The target is a Kazal-like domain-containing protein.

Target sequence: MSTFVFCVLILLVAGSEGSGPSGRKPSCSDLAEILACPLNLAPVCGSDGNTYANECALCAQRLKTKTDILVQSDGNC

Starting antibody Fv, numbered sequentially along each chain: VH: QVQLVQSGAEVKKPGASVKVSCKASGYTSTDPFIHWVRQAPGQGLEWMGNINIDAGIANYAEKFKNRVTMTRDTSISTAYMELSRLRSDDTAVYYCARLDTEELRMYWGQGTLVTVSS VL: DIVMTQSPLSLPVTPGEPASISCRSSQNLLDKYGDNSFEWYLQKPGQSPQLLIYKASNRVSGVPDRFSGSGSGTDFTLKISRVEAEDVGVYYCFQGLKLPVTFGQGTKVEIK

All structures and binding effects here are predicted by computation, not measured in a laboratory.

## Trial 1: light Y33N

Problem: Is the light Y33N variant a stronger binder than the starting design?

Solution: Yes, it is predicted to be stronger and becomes the baseline. In CDR-L1, Tyr33 packs against and hydrogen-bonds to target Arg24 and Glu55. Asparagine keeps only the Glu55 bond, and light Lys32 loses its bond to target Ser27. These losses leave the gain unexplained.

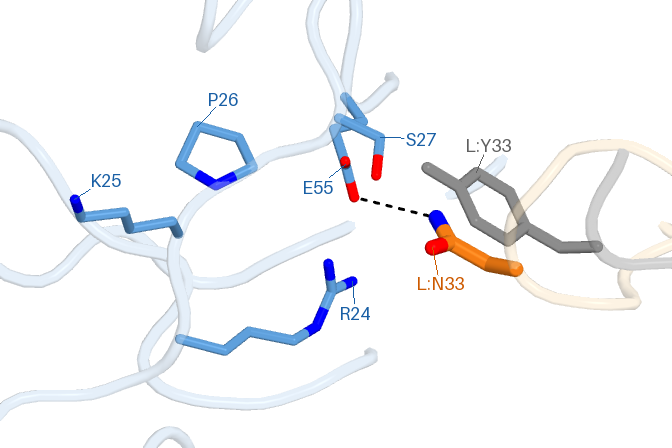
Light Y33N near target Arg24, Ser27 and Glu55, with the old side chain gray, the new one orange and target residues blue. Each close-up shows one of several predicted models, with close polar atoms joined by dashes; the discussion ignores those that don't recur across predictions.

## Trial 2: light G96H

Problem: Might light G96H be expected to bind more poorly?

Solution: Yes, poorer binding is expected. Gly96 in CDR-L3 only grazes target Pro38 and Asn40, whereas histidine presses against both. The ring may crowd this spot and shift the fit, since the salt bridge from heavy Asp54 to target Lys64 disappears.

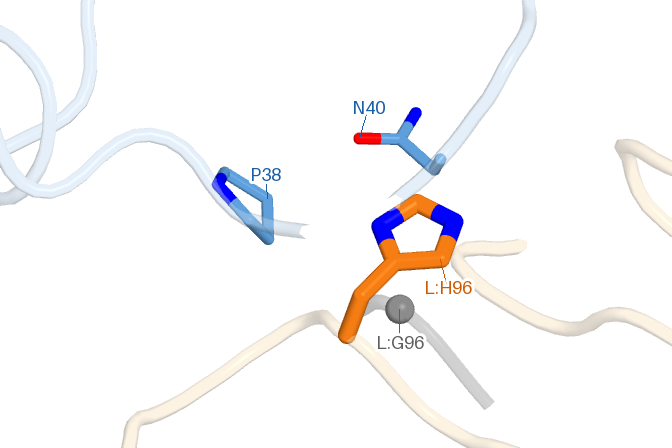
Light G96H beside target Pro38 and Asn40.

## Trial 3: heavy L104Q

Problem: What would you expect heavy L104Q to do to binding, if anything?

Solution: Probably weaken it. Like leucine, glutamine at this CDR-H3 position lies against target Pro43 and Asn76, and it adds a hydrogen bond to Asn76. That may not repay the cost of partly burying a polar amide.

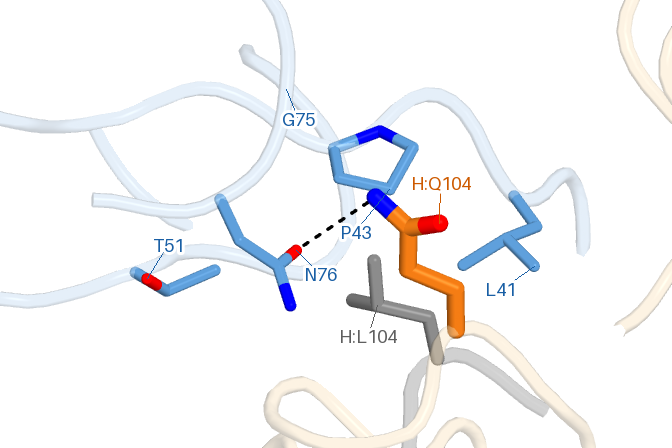
Heavy L104Q near target Pro43 and Asn76.

## Trial 4: heavy M106V

Problem: Is binding diminished in the heavy M106V variant?

Solution: No, predicted binding is enhanced, and this becomes the baseline. Met106 in CDR-H3 rests against target Leu39. Valine hardly reaches it, but heavy Ala97 now makes contact, so the shorter side chain may let Leu39 settle more comfortably.

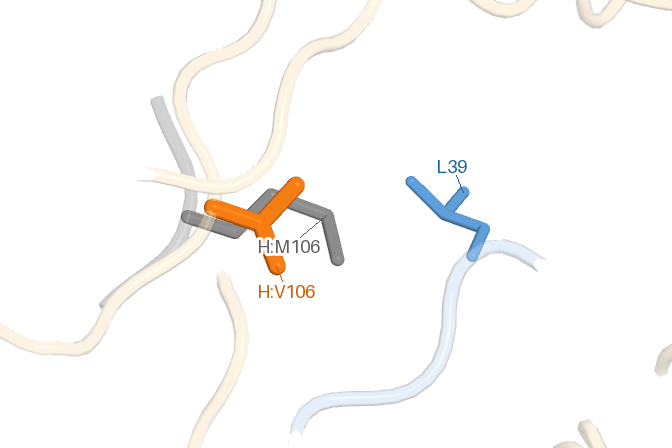
Heavy M106V beside target Leu39.

## Trial 5: heavy A55E

Problem: Does the antibody bind better with heavy A55E?

Solution: No, predicted binding is about the same, so the baseline stands. Ala55 in CDR-H2 has no consistent contact. Glutamate complements the charge of target Lys64 but only brushes it, forming no salt bridge.

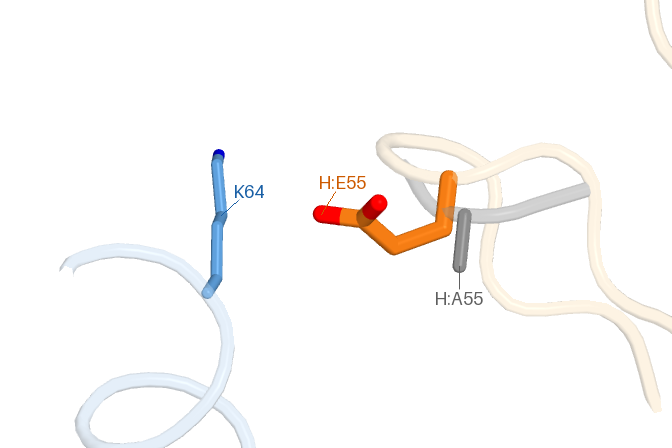
Heavy A55E near target Lys64.

## Trial 6: heavy L99S + light F94D

Problem: Is heavy L99S + light F94D a stronger binder than the baseline?

Solution: No, it is predicted to be weaker. Heavy Leu99 in CDR-H3 contacts target Leu39, Asn40, Leu41 and Ala53, and light Phe94 in CDR-L3 contacts Leu39 and Asn40. Serine retains only faint contacts, and aspartate no stable ones. Lost hydrophobic cover around Leu39 is the likely cause, though the two replacements cannot be separated.

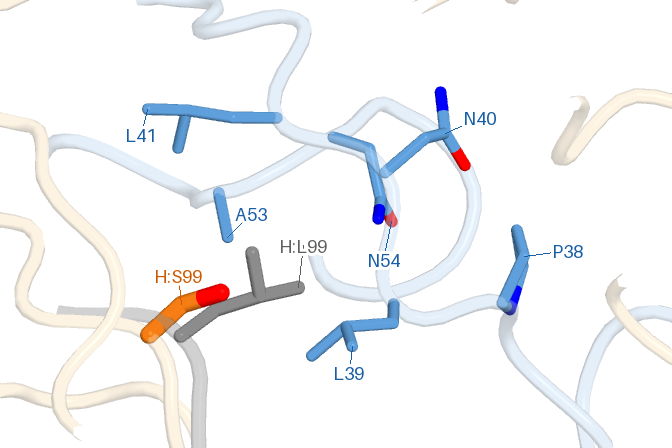
Heavy L99S near target Leu39, Asn40, Leu41 and Ala53.

## Trial 7: heavy N52Y + light V101E

Problem: Might heavy N52Y + light V101E be expected to bind more poorly?

Solution: No, the pair is predicted to bind better and enters the baseline. In CDR-H2, tyrosine packs against target Leu35, which asparagine scarcely reaches. In CDR-L3, glutamate keeps valine's contact with target Pro38 and adds a hydrogen bond to the Leu39 backbone. Heavy His35 and Asn59 also gain backbone bonds, to target Cys37 and Ile34 respectively. A firmer hold on this stretch plausibly helps, but neither replacement can be credited alone.

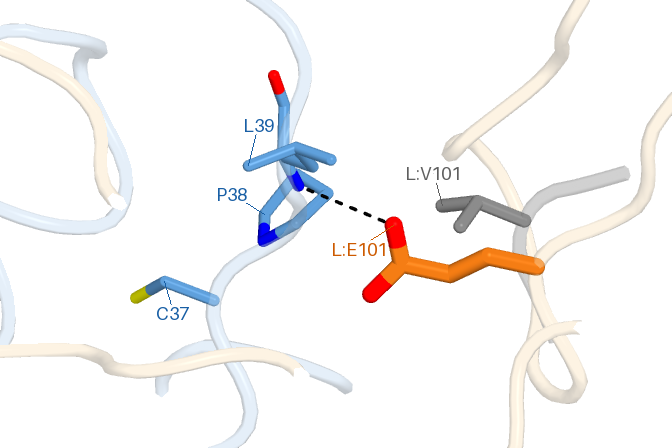
Light V101E beside target Cys37, Pro38 and Leu39.

## Trial 8: heavy L99I + light N33W

Problem: How would you expect heavy L99I + light N33W to affect binding?

Solution: Probably very little, so neither is kept. Isoleucine preserves leucine's hydrophobic contacts with target Leu39, Leu41 and Ala53, dropping Asn40. Light Asn33, in this baseline, hydrogen-bonds to target Ser27 and Glu55. Tryptophan keeps the Glu55 bond and lies against Arg24 and Ser27. Both may be tolerated, or their effects may cancel.

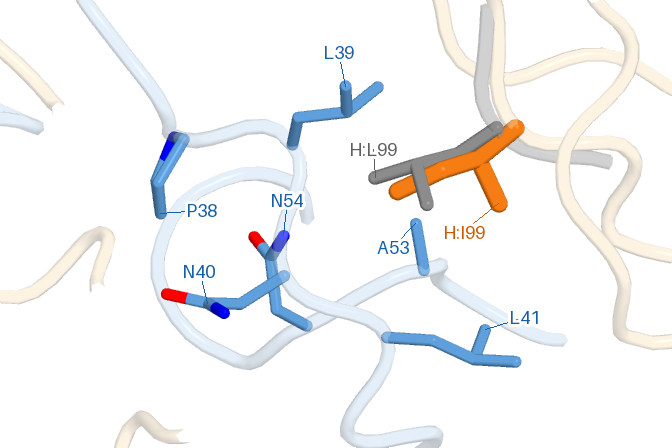
Heavy L99I near target Leu39, Asn40, Leu41 and Ala53.

## Trial 9: heavy D31R + N59D

Problem: Is binding diminished with heavy D31R + N59D?

Solution: Yes, it is predicted to be diminished. Arginine in CDR-H1 loses Asp31's contact with target Ala53. In CDR-H2, Asp59 still touches target Ala36 but, lacking an amide donor, gives up asparagine's hydrogen bonds to the Ile34 and Leu35 backbone. Either replacement could be responsible.

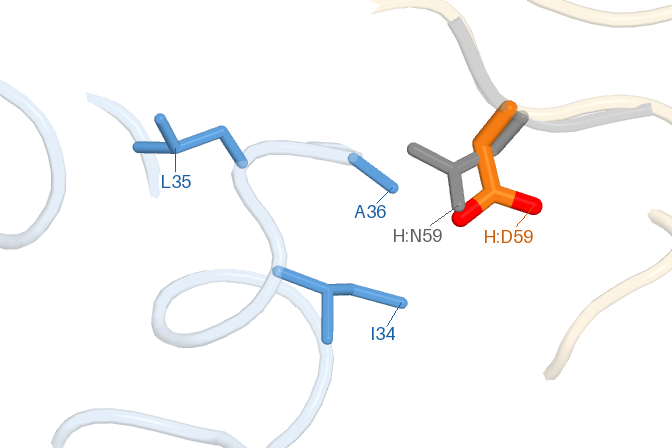
Heavy N59D beside target Ile34, Leu35 and Ala36.

## Trial 10: heavy T101S

Problem: Does the antibody bind better with heavy T101S?

Solution: No, computed binding is about the same, and threonine stays. Thr101 in CDR-H3 lies along target Thr51, Tyr52 and Ala53. Serine trades the Thr51 packing for a hydrogen bond to its backbone, apparently an even exchange.

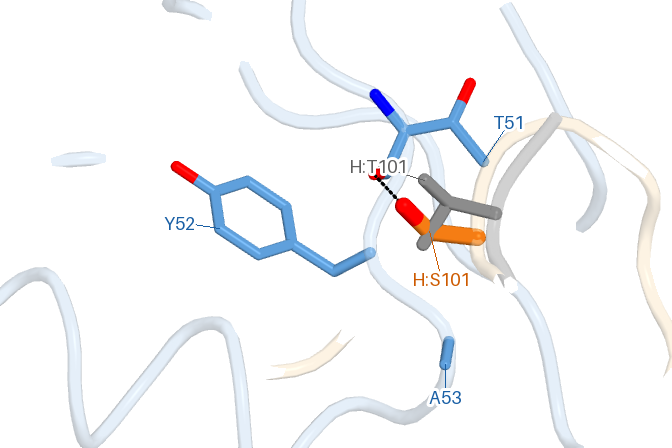
Heavy T101S beside target Thr51, Tyr52 and Ala53.

## Trial 11: light Y54F

Problem: Is light Y54F a stronger binder than the baseline?

Solution: No, it is predicted to be equivalent and is not kept. Either ring at this framework position covers target Leu41 and Pro43, suggesting that the hydroxyl adds little.

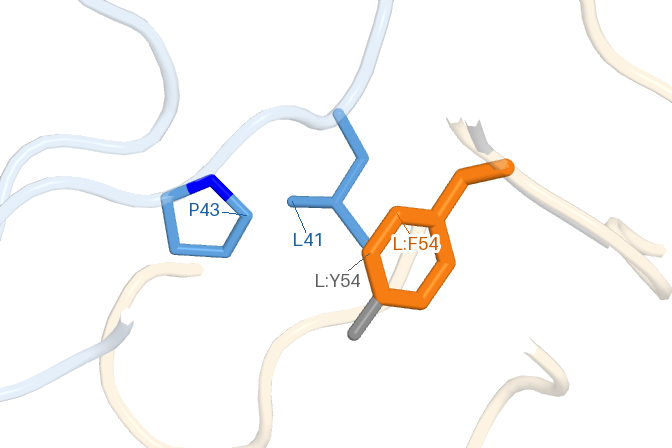
Light Y54F beside target Leu41 and Pro43.

## Trial 12: heavy N59V

Problem: Might heavy N59V be expected to bind more poorly?

Solution: No, binding is expected to be similar, and asparagine stays. Valine loses both bonds to the target backbone but packs against Ile34 as well as Ala36. Nonpolar contact may compensate, so losing those bonds need not by itself explain trial 9.

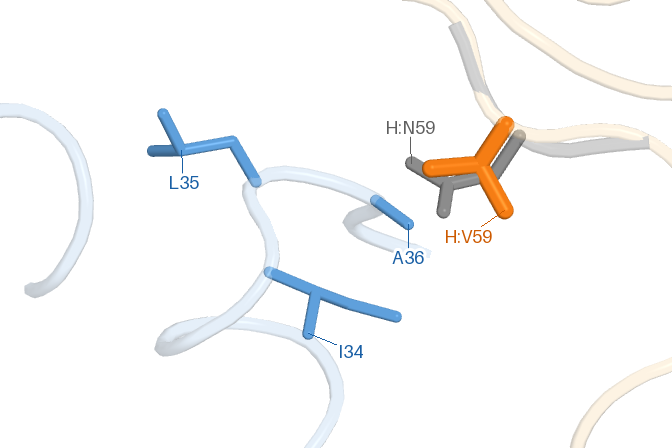
Heavy N59V beside target Ile34, Leu35 and Ala36.

## Trial 13: light F38S

Problem: What would you expect light F38S to do to binding?

Solution: Probably nothing, so the baseline stands. Phe38 in CDR-L1 only skims target Asn40, and serine makes no lasting contact. There seems to be little to lose here.

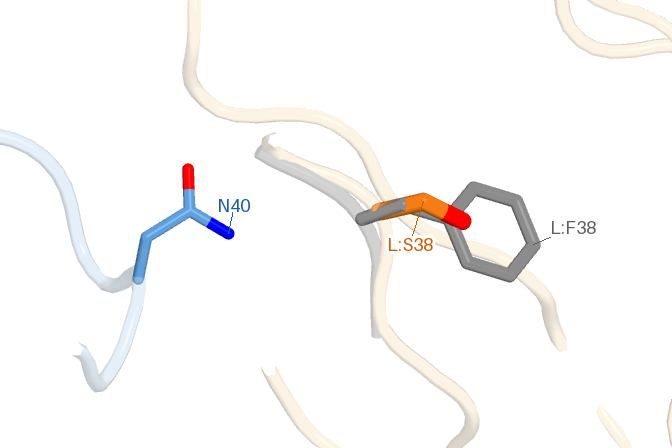
Light F38S near target Asn40.

## Trial 14: heavy I57V

Problem: Is binding diminished in the heavy I57V variant?

Solution: No, predicted binding is undiminished but no better, so isoleucine remains. In CDR-H2, Ile57 lightly touches target Ile34 and Leu35, while valine sits against Leu35. Either branched, nonpolar residue appears adequate.

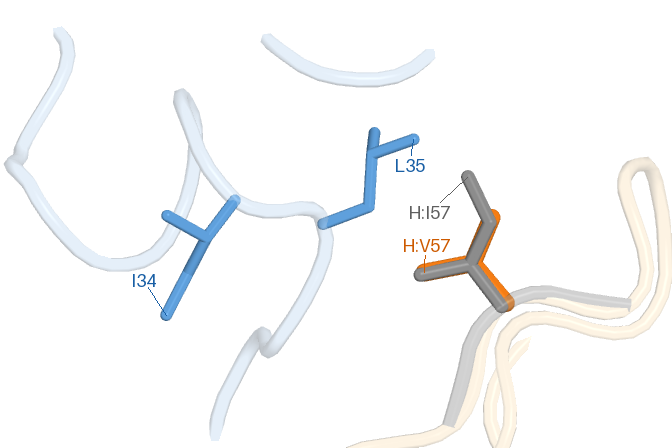
Heavy I57V near target Ile34 and Leu35.

## Trial 15: heavy T101R

Problem: Does the antibody bind better with heavy T101R?

Solution: No, modelled binding is about the same, and threonine again stays. Arginine contacts the same target residues, Thr51, Tyr52 and Ala53, without forming a salt bridge. Together with trial 10, this suggests tolerance of both size and positive charge.

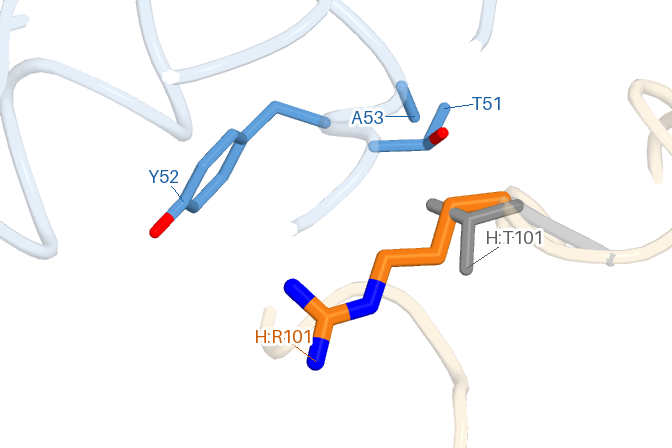
Heavy T101R beside target Thr51, Tyr52 and Ala53.

## Trial 16: heavy D54Y + light N33K

Problem: Is heavy D54Y + light N33K a stronger binder than the baseline?

Solution: No, the prediction is equivalent binding, so neither is adopted. In CDR-H2, tyrosine still touches target Lys64 but forfeits aspartate's salt bridge. Light Lys33 exchanges asparagine's hydrogen bonds for salt bridges to target Glu55 and Asp74, while approaching the positively charged Arg24. Gains and losses may balance.

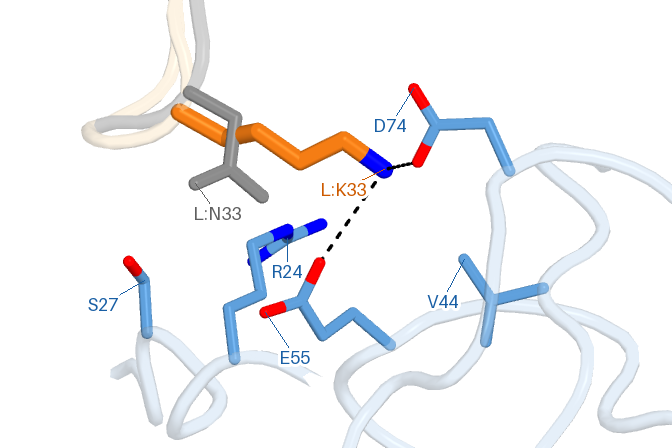
Light N33K near target Arg24, Ser27, Glu55 and Asp74.

## What this target wants

The best design carries heavy N52Y + M106V and light Y33N + V101E, and is predicted to bind far better than the starting antibody.

Final sequence: VH: QVQLVQSGAEVKKPGASVKVSCKASGYTSTDPFIHWVRQAPGQGLEWMGNIYIDAGIANYAEKFKNRVTMTRDTSISTAYMELSRLRSDDTAVYYCARLDTEELRVYWGQGTLVTVSS VL: DIVMTQSPLSLPVTPGEPASISCRSSQNLLDKNGDNSFEWYLQKPGQSPQLLIYKASNRVSGVPDRFSGSGSGTDFTLKISRVEAEDVGVYYCFQGLKLPETFGQGTKVEIK

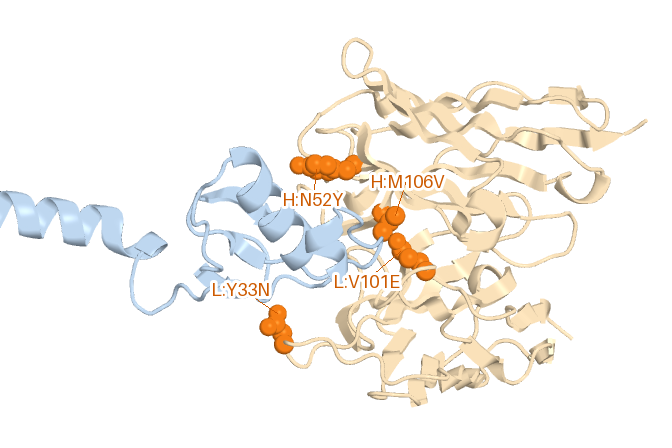
The final complex, with the target pale blue, the binder pale orange and side chains that differ from the start shown as orange spheres.

The predictions favor hydrophobic cover for the target's stretch from Leu35 to Pro43. Heavy Phe33 and Tyr52 meet Leu35, while heavy Ala97, Leu99 and Val106 and light Phe94 surround Leu39. An aromatic ring at light 54 covers Leu41 and Pro43, and leucine suits heavy 104 better than glutamine does. Polar partners for the target backbone complete the hold: heavy His35, Asn50 and Asn59, and light Glu39 and Glu101.

At light 33, asparagine is favored over tyrosine, although every residue tried there bonds to target Glu55. Heavy 55, 57 and 101 and light 38 tolerate the replacements tried, as does heavy 59 with valine.

The predictions argue against histidine in place of light Gly96, making heavy 99 and light 94 both small and polar, and combining heavy D31R + N59D. An extra contact or hydrogen bond does not by itself ensure stronger predicted binding.